Client: The target is UDP-3-O-(3-hydroxymyristoyl)glucosamine N-acyltransferase from Pseudomonadota.

Target sequence: MIKSYLHWFPEIDESAFIAESADVMGRVKIGADSSIWYQSVLRGDVHDIEIGERSNIQDHSILHTSTNVSPCIVGNDVTIGHGVILHGCEVQDFCLVGMGSIIMDQAVLEEGCFLAAGSLVTERKILRGGYLYAGSPAKERRELTDEEKAFLKRSAAHYVEVSRNHKGA

Starting binder: MKIKFEDVSFDMREVLLQLQILLFDDDDFGKQIKNFEDALEYAKKMMDKQKPSYLDDPKNKKEFYKNVKELYEIWKNR

This is the structural model for those sequences.
Amino acid sequence: MIKSYLHWFPEIDESAFIAESADVMGRVKIGADSSIWYQSVLRGDVHDIEIGERSNIQDHSILHTSTNVSPCIVGNDVTIGHGVILHGCEVQDFCLVGMGSIIMDQAVLEEGCFLAAGSLVTERKILRGGYLYAGSPAKERRELTDEEKAFLKRSAAHYVEVSRNHKGA
Amino acid sequence: MKIKFEDVSFDMREVLLQLQILLFDDDDFGKQIKNFEDALEYAKKMMDKQKPSYLDDPKNKKEFYKNVKELYEIWKNR
């Protein structure tokens, strides 16, 4: 359901796909060709939630924030895997966040991070771009290969294509 | 990337890539994998989240098991 919270109503680009079972409310902005998948929750009641262009928030993911701490910001061409928790963090362009990961307040994934499935990024951690991260807590493991960097881009593009099919259904 | 999964669906490739990364690049994960069945069970859980009911199709299941086994054997013999 897409809902207001007080005087705030989500600002969603016409091209974006929002699954019927997703809950998007309040202080939320969603850019062109982005997709919000089934049973995800974007709760914009105590701070801003911003999703850029061509980004995907996959099934069962939760985006929320803490009062007076930080917004939740997802850049362009970002893949947020199934069942991810993004809480008051920033995930910059071309990142891939593996399914089941948790990213906490004021953490930043710089452009082009690959975060493996099931990882925990603790508060205020800065993950430099171009690297693979894994674990709970997440640790920098190695530089991404050229093939892995290409996959980050392909993943975002793939979900743009797939989301158009779901929007037309 | 240790293995390239040509000619598999995008959803299968995503899961196999994640499993490969966890096996080769996360020592704590690798320590929990004592045999093929451990790797397969984890991979099946990821696949069920990635695309529910994907493994109900016998052709998909056979291909998935084959690729997980190949990945496990390469990792085990590293």

Consultant: Every structure and outcome here is computed, with nothing measured experimentally.

Client: In the binder's first helix, Leu17 rests against the target's Phe114 and Phe151, while Gln20 has no steady partner. What happens to predicted binding with L17M and Q20R?

Consultant: It improves, making this the reference. Met17 lies against the target's Glu148 and Phe151, and Arg20 forms a salt bridge with its Glu147. A positive charge plausibly suits this acidic stretch, though either substitution could be responsible.

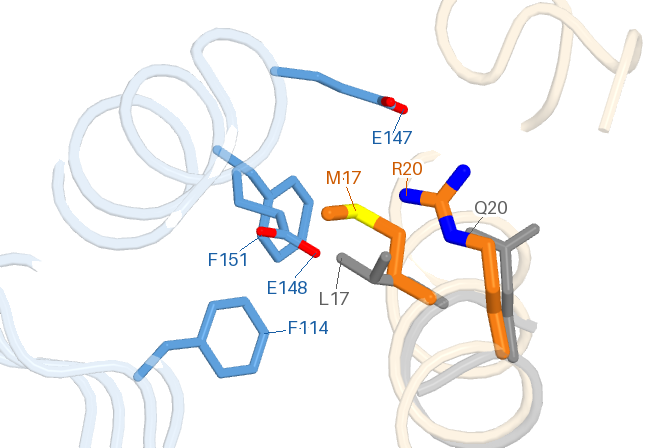
L17M and Q20R, with old side chains gray, new ones orange, and target residues Phe114, Glu147, Glu148 and Phe151 blue. Throughout, dashed lines are the polar contacts of just the one model drawn; the text counts only contacts that most of the models share.

Client: The binder's loop residue Phe5 grazes the target's Glu147. In the first helix, Phe10 contacts target Phe151, Ser155, His158 and Tyr159, and Glu14 meets Phe151. Are F5L, F10I and E14W a help, a hindrance or neither?

Consultant: A large predicted hindrance. No reliable bound arrangement emerges, so there are no new contacts to interpret. Losing Phe10's broad ring may contribute.

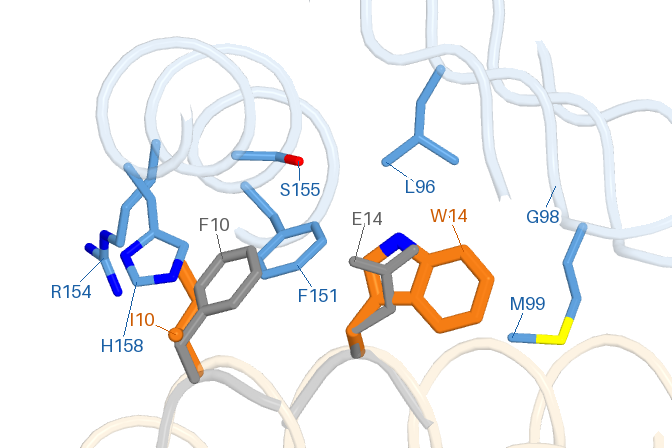
F10I and E14W near target Met99, Phe151, Ser155 and His158.

Client: In the binder's third helix, Met46 touches target Met99, and Gln50 hydrogen-bonds to target His82 and Tyr159. Do M46E and Q50K, with F5W beside target Glu147, strengthen the hold?

Consultant: No, predicted binding gets much weaker, and the binder's placement is again uncertain. A charge beside the target's oily Met99 could be costly, but that is only an inference.

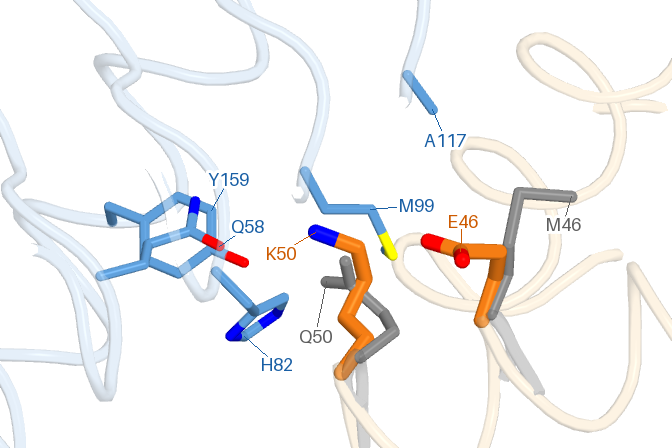
Q50K and M46E, overlaid on the earlier design's pose, near target His82, Met99 and Tyr159.

Client: The binder's Met1, Val8 and Ser9, in its opening loop, have no lasting target contact. Does M1Q, V8L and S9P together retain, exceed or fall short of the reference's binding?

Consultant: The variant exceeds it in the prediction and becomes the reference. The new residues make no steady contact either, so contacts don't explain the gain. Proline might restrain the backbone leading into the first helix.

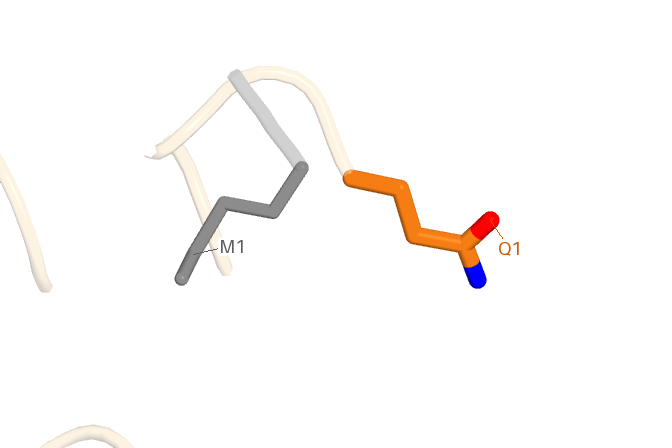
M1Q, with no target residue near enough to draw.

Client: Binder Phe10 and Glu14 both touch target Phe151, with Phe10 extending to Ser155, His158 and Tyr159. Which direction does affinity move with F10L and E14F?

Consultant: Sharply downward, as modelled. Leu10 keeps only His158, while Phe14 takes over Phe10's partners. Binder Gln18 loses its hydrogen bond to the backbone of target Ala117, and binder Asp26 its salt bridge to target Arg141. Moving the ring one helical turn may shift the whole binder.

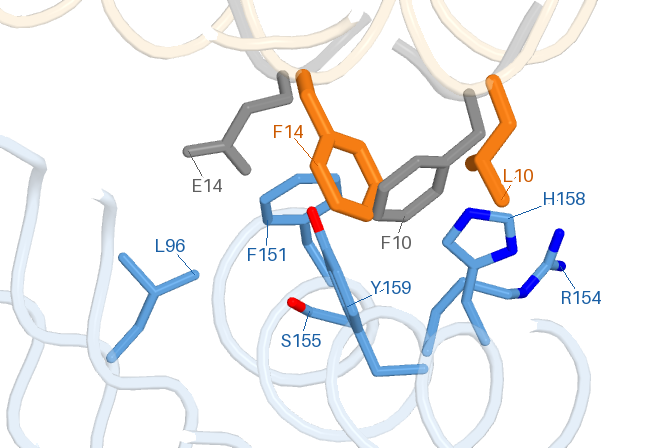
F10L and E14F beside target Phe151, Ser155, His158 and Tyr159.

Client: Binder Met17 contacts target Glu148 and Phe151, and binder Met46 contacts target Met99. What happens with M17W and M46L?

Consultant: Predicted binding gets far weaker. Leu46 still meets Met99, and Trp17 adds target Phe114 and Glu147. However, binder Phe10 leaves Phe151 and Arg20 loses its salt bridge to Glu147. The bulky indole may crowd out its neighbours' interactions.

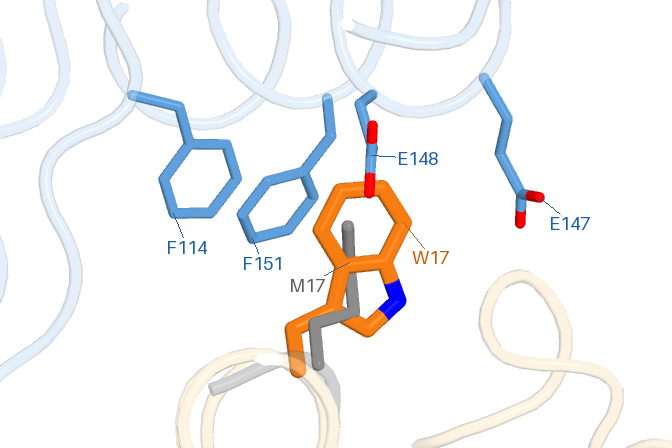
M17W among target Phe114, Glu147, Glu148 and Phe151.

Client: Arg13, in the binder's first helix, touches target Phe151 and sits near the like-charged Arg154. Lys49, in the third, touches target Met99 and bonds to His82 through backbone. What is your verdict on R13W and K49W?

Consultant: A major hindrance, computationally. Trp13 hydrogen-bonds to target Glu147 and lies against Phe151 and Arg154, while Trp49 meets His82 and Met99. But binder Met46 loses Met99, and Asp26 loses its salt bridge. These large rings may disturb the fit despite their own contacts.

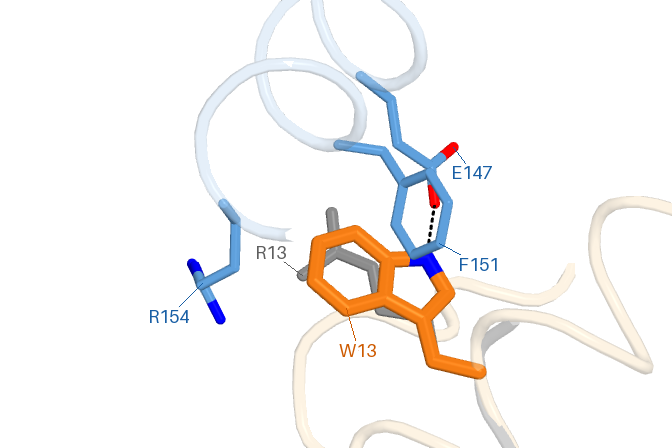
R13W beside target Glu147, Phe151 and Arg154.

Client: The binder's loop residue Glu6 has no steady partner, Phe10 covers the target helix from Phe151 to Tyr159, and Gln50 hydrogen-bonds to Tyr159. Do E6M, F10H and Q50I strengthen binding?

Consultant: No, it is predicted to be far weaker. Met6 reaches target Arg154 and Ile50 meets His82 and Met99, but His10 retains only His158 and Tyr159. The binder's Asp26 salt bridge and Lys49 backbone bond also disappear. Lost coverage of Phe151 may matter in this combination.

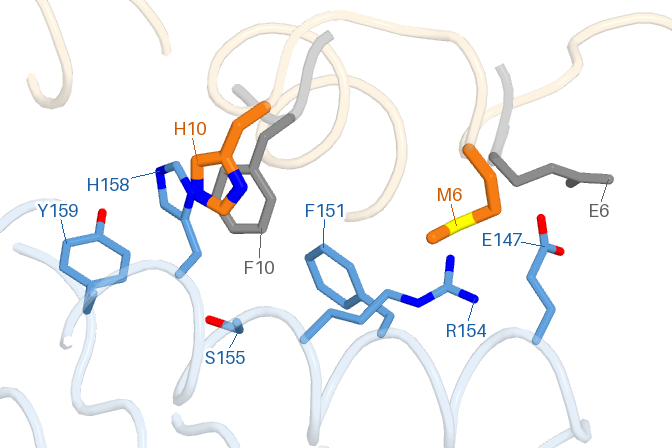
F10H and E6M near target Phe151, Arg154, His158 and Tyr159.

Client: Binder Arg13 and Met17 share target Phe151, Met17 also touches Glu148, and Gln50 bonds to Tyr159. How does the R13L, M17L and Q50E variant compare with the reference?

Consultant: It falls short in the prediction. Leu13 keeps Phe151, Leu17 returns to Phe114 and Phe151, and Glu50 hydrogen-bonds to His82 and Tyr159, while binder Asp26 loses its salt bridge. Undoing Met17 may cost something. Removing the charge near target Arg154 is not enough here.

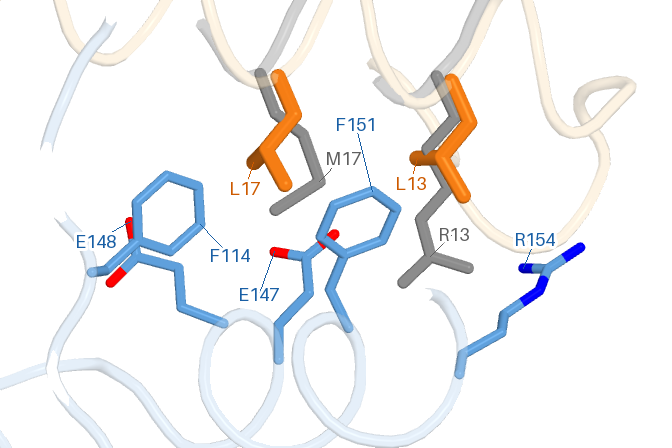
M17L and R13L near target Phe114, Glu148, Phe151 and Arg154.

Client: Binder Arg13 still sits by target Phe151 and Arg154. Asp26, in a loop, touches target Ala134 and pairs with Arg141, while Lys62, in the fourth helix, has no steady partner. Where does affinity go with R13A, D26G and K62E?

Consultant: Nowhere much in the prediction, so the reference stays. Ala13 only brushes its neighbours, and Gly26 and Glu62 make no steady contact. Binder Phe5 now settles against target Glu147, and Phe5 and Leu8 form backbone hydrogen bonds with Arg154. Binder Asp25 loses its backbone bond to Arg141, so gains and losses may cancel.

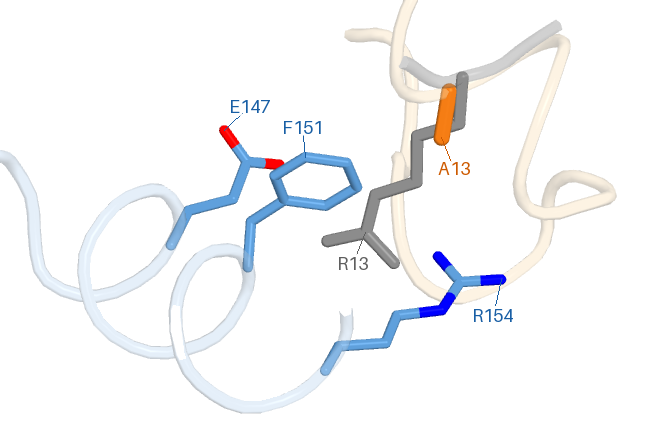
R13A beside target Glu147, Phe151 and Arg154.

Client: With binder Arg13 against target Phe151 and Met46 against target Met99, what happens if we go with R13M and M46L?

Consultant: Modelled binding gets weaker. Met13 touches Phe151 and Arg154, and Leu46 keeps Met99. Binder Met17 trades target Glu148 for Phe114, and Asp26 leaves Ala134. Both Leu46 variants fare worse, suggesting that flexible methionine fits better, though neither tests it alone.

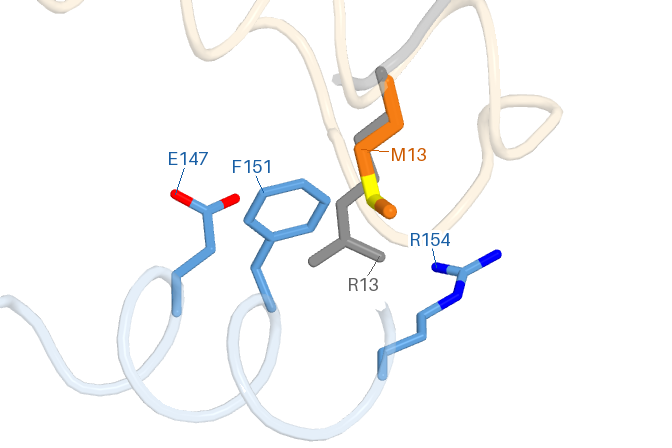
R13M near target Glu147, Phe151 and Arg154.

Client: Binder Arg13 lies by target Phe151 and Arg154, Asp48 in the third helix has no steady partner, and Gln50 bonds to target Tyr159. Do R13A, D48N and Q50I help, hinder or neither?

Consultant: They help, by prediction, and give the new reference. Ala13 barely reaches the target, Asn48 stays free, and Ile50 rests on target Met99. As with the earlier alanine, binder Phe5 meets Glu147, and Phe5 and Leu8 make backbone bonds to Arg154. A small residue probably lets that loop approach. The gain comes despite losing Asp26's salt bridge and Lys49's contact with Met99.

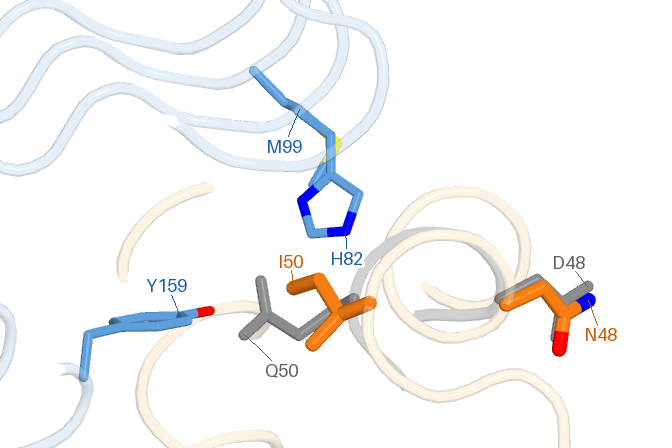
Q50I and D48N near target His82, Met99 and Tyr159.

Client: Binder Glu6 now grazes target Arg154, Phe10 touches Phe151, Arg154, Ser155, His158 and Tyr159, and Asp27, in the second helix, has no steady partner. Do E6M, F10H and D27P strengthen the hold?

Consultant: No, predicted binding stays roughly level, and the reference stands. Met6 lies against target Ala150, Phe151 and Arg154, with a backbone bond to the last. His10 keeps Phe151, Ser155 and His158 and hydrogen-bonds to Arg154, while Pro27 brushes Arg141. Met6, His10 and Ile50 fared badly together before, so context matters, perhaps through the room Ala13 leaves.

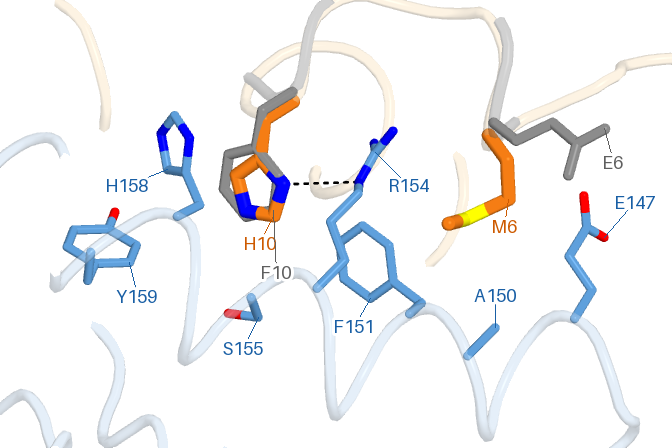
F10H and E6M near target Ala150, Phe151, Arg154 and His158.

Client: Binder Phe5 rests on target Glu147 and bonds through backbone to Arg154. Tyr42, in the third helix, skims target Ala117. Does the F5W and Y42F variant retain the reference's binding?

Consultant: It is predicted to fall short. Trp5 keeps the same contacts, and Phe42 has no steady one. Binder Arg20 loses its bridge to Glu147, Asp26 leaves Ala134, and Lys49 loses its bond to His82. Either the larger ring or the missing hydroxyl might unsettle the fit.

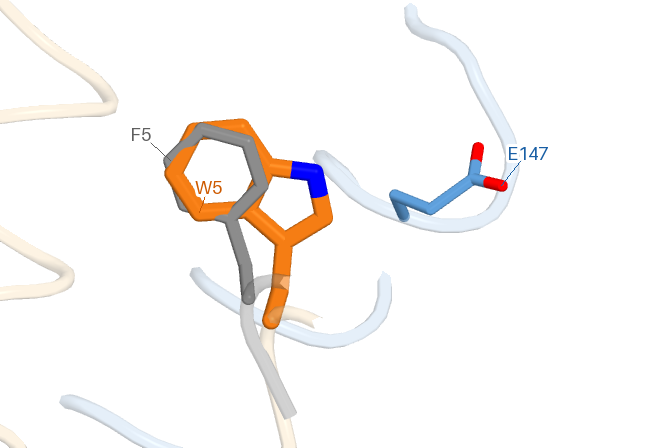
F5W beside target Glu147.

Client: Binder Phe10 spans the target helix from Phe151 to Tyr159, and neighbouring Asp11 just reaches His158. Which way does affinity move with F10I and D11N?

Consultant: Downward, as computed. Ile10 keeps Phe151, Arg154 and His158 but loses Ser155 and Tyr159, while Asn11 still only grazes His158. A branched side chain probably covers this surface less well than a flat ring.

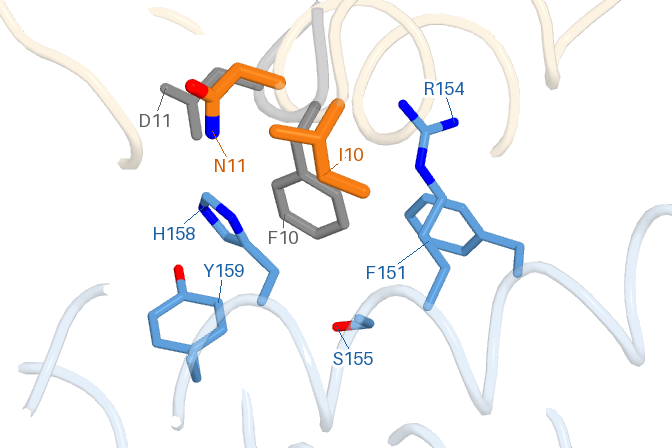
F10I and D11N near target Phe151, Ser155, His158 and Tyr159.

Client: Binder Glu6 brushes target Arg154, Glu14 touches Phe151, and Tyr42 skims Ala117. What happens with E6M, E14Y and Y42F?

Consultant: Predicted binding weakens. Met6 meets target Ala150, Phe151 and Arg154. Tyr14 touches Leu96, Met99 and Phe151 and hydrogen-bonds to Met99's backbone, while Phe42 has no steady contact. Binder Arg20 ends up near the like-charged target Arg142. As in the other Phe42 variant, the Asp26 contact and Lys49 bond vanish, hinting that Tyr42 helps position the binder.

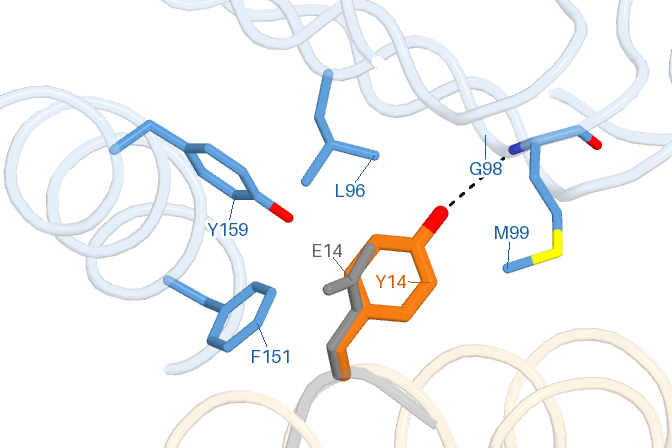
E14Y among target Leu96, Met99, Phe151 and Tyr159.

Client: Which design is best overall?

Consultant: The reference from the R13A, D48N and Q50I round, which also carries M1Q, V8L, S9P, L17M and Q20R. It is predicted to bind far better than the start, with a confidently modelled interface.

Final binder: QKIKFEDLPFDMAEVLMQLRILLFDDDDFGKQIKNFEDALEYAKKMMNKIKPSYLDDPKNKKEFYKNVKELYEIWKNR

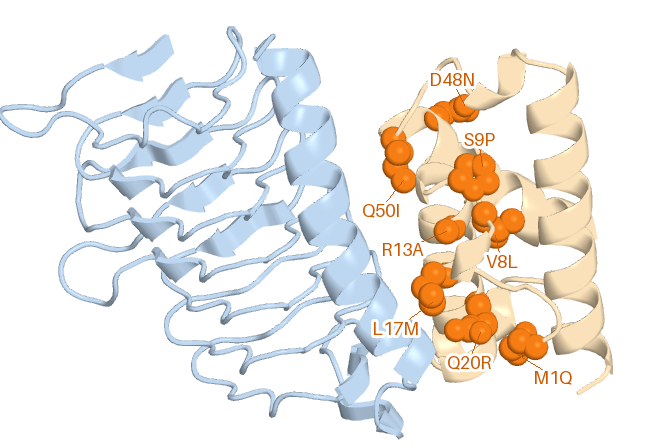
The final complex, with the target pale blue, the binder pale orange, and side chains that differ from the start as orange spheres.

Client: What does this target want from a binder?

Consultant: The predictions favor covering the target's helix around Phe151 with binder Phe10, Glu14 and Met17, with Arg20 pairing with target Glu147 and Glu148. Position 10 suits a flat ring, with histidine tolerated in one setting. A small residue at 13 appears to let the binder's opening loop reach target Arg154.

Further along, binder Gln18 hydrogen-bonds to target Ala117's backbone, nonpolar Ile21 meets Phe114 and Leu132, and acidic Asp25 pairs with Arg142, though none of these was varied. Nonpolar binder Met46 and Ile50 cover target Met99. The Asp26 salt bridge looks dispensable.

The predictions disfavor variants with leucine or isoleucine at 10, aromatics at 14, tryptophan at 5, 13, 17 or 49, charges at 50, or replacements for Met46 or Tyr42. All were tried in combinations, so individual blame is uncertain, but added bulk repeatedly gains local contacts while the design loses others.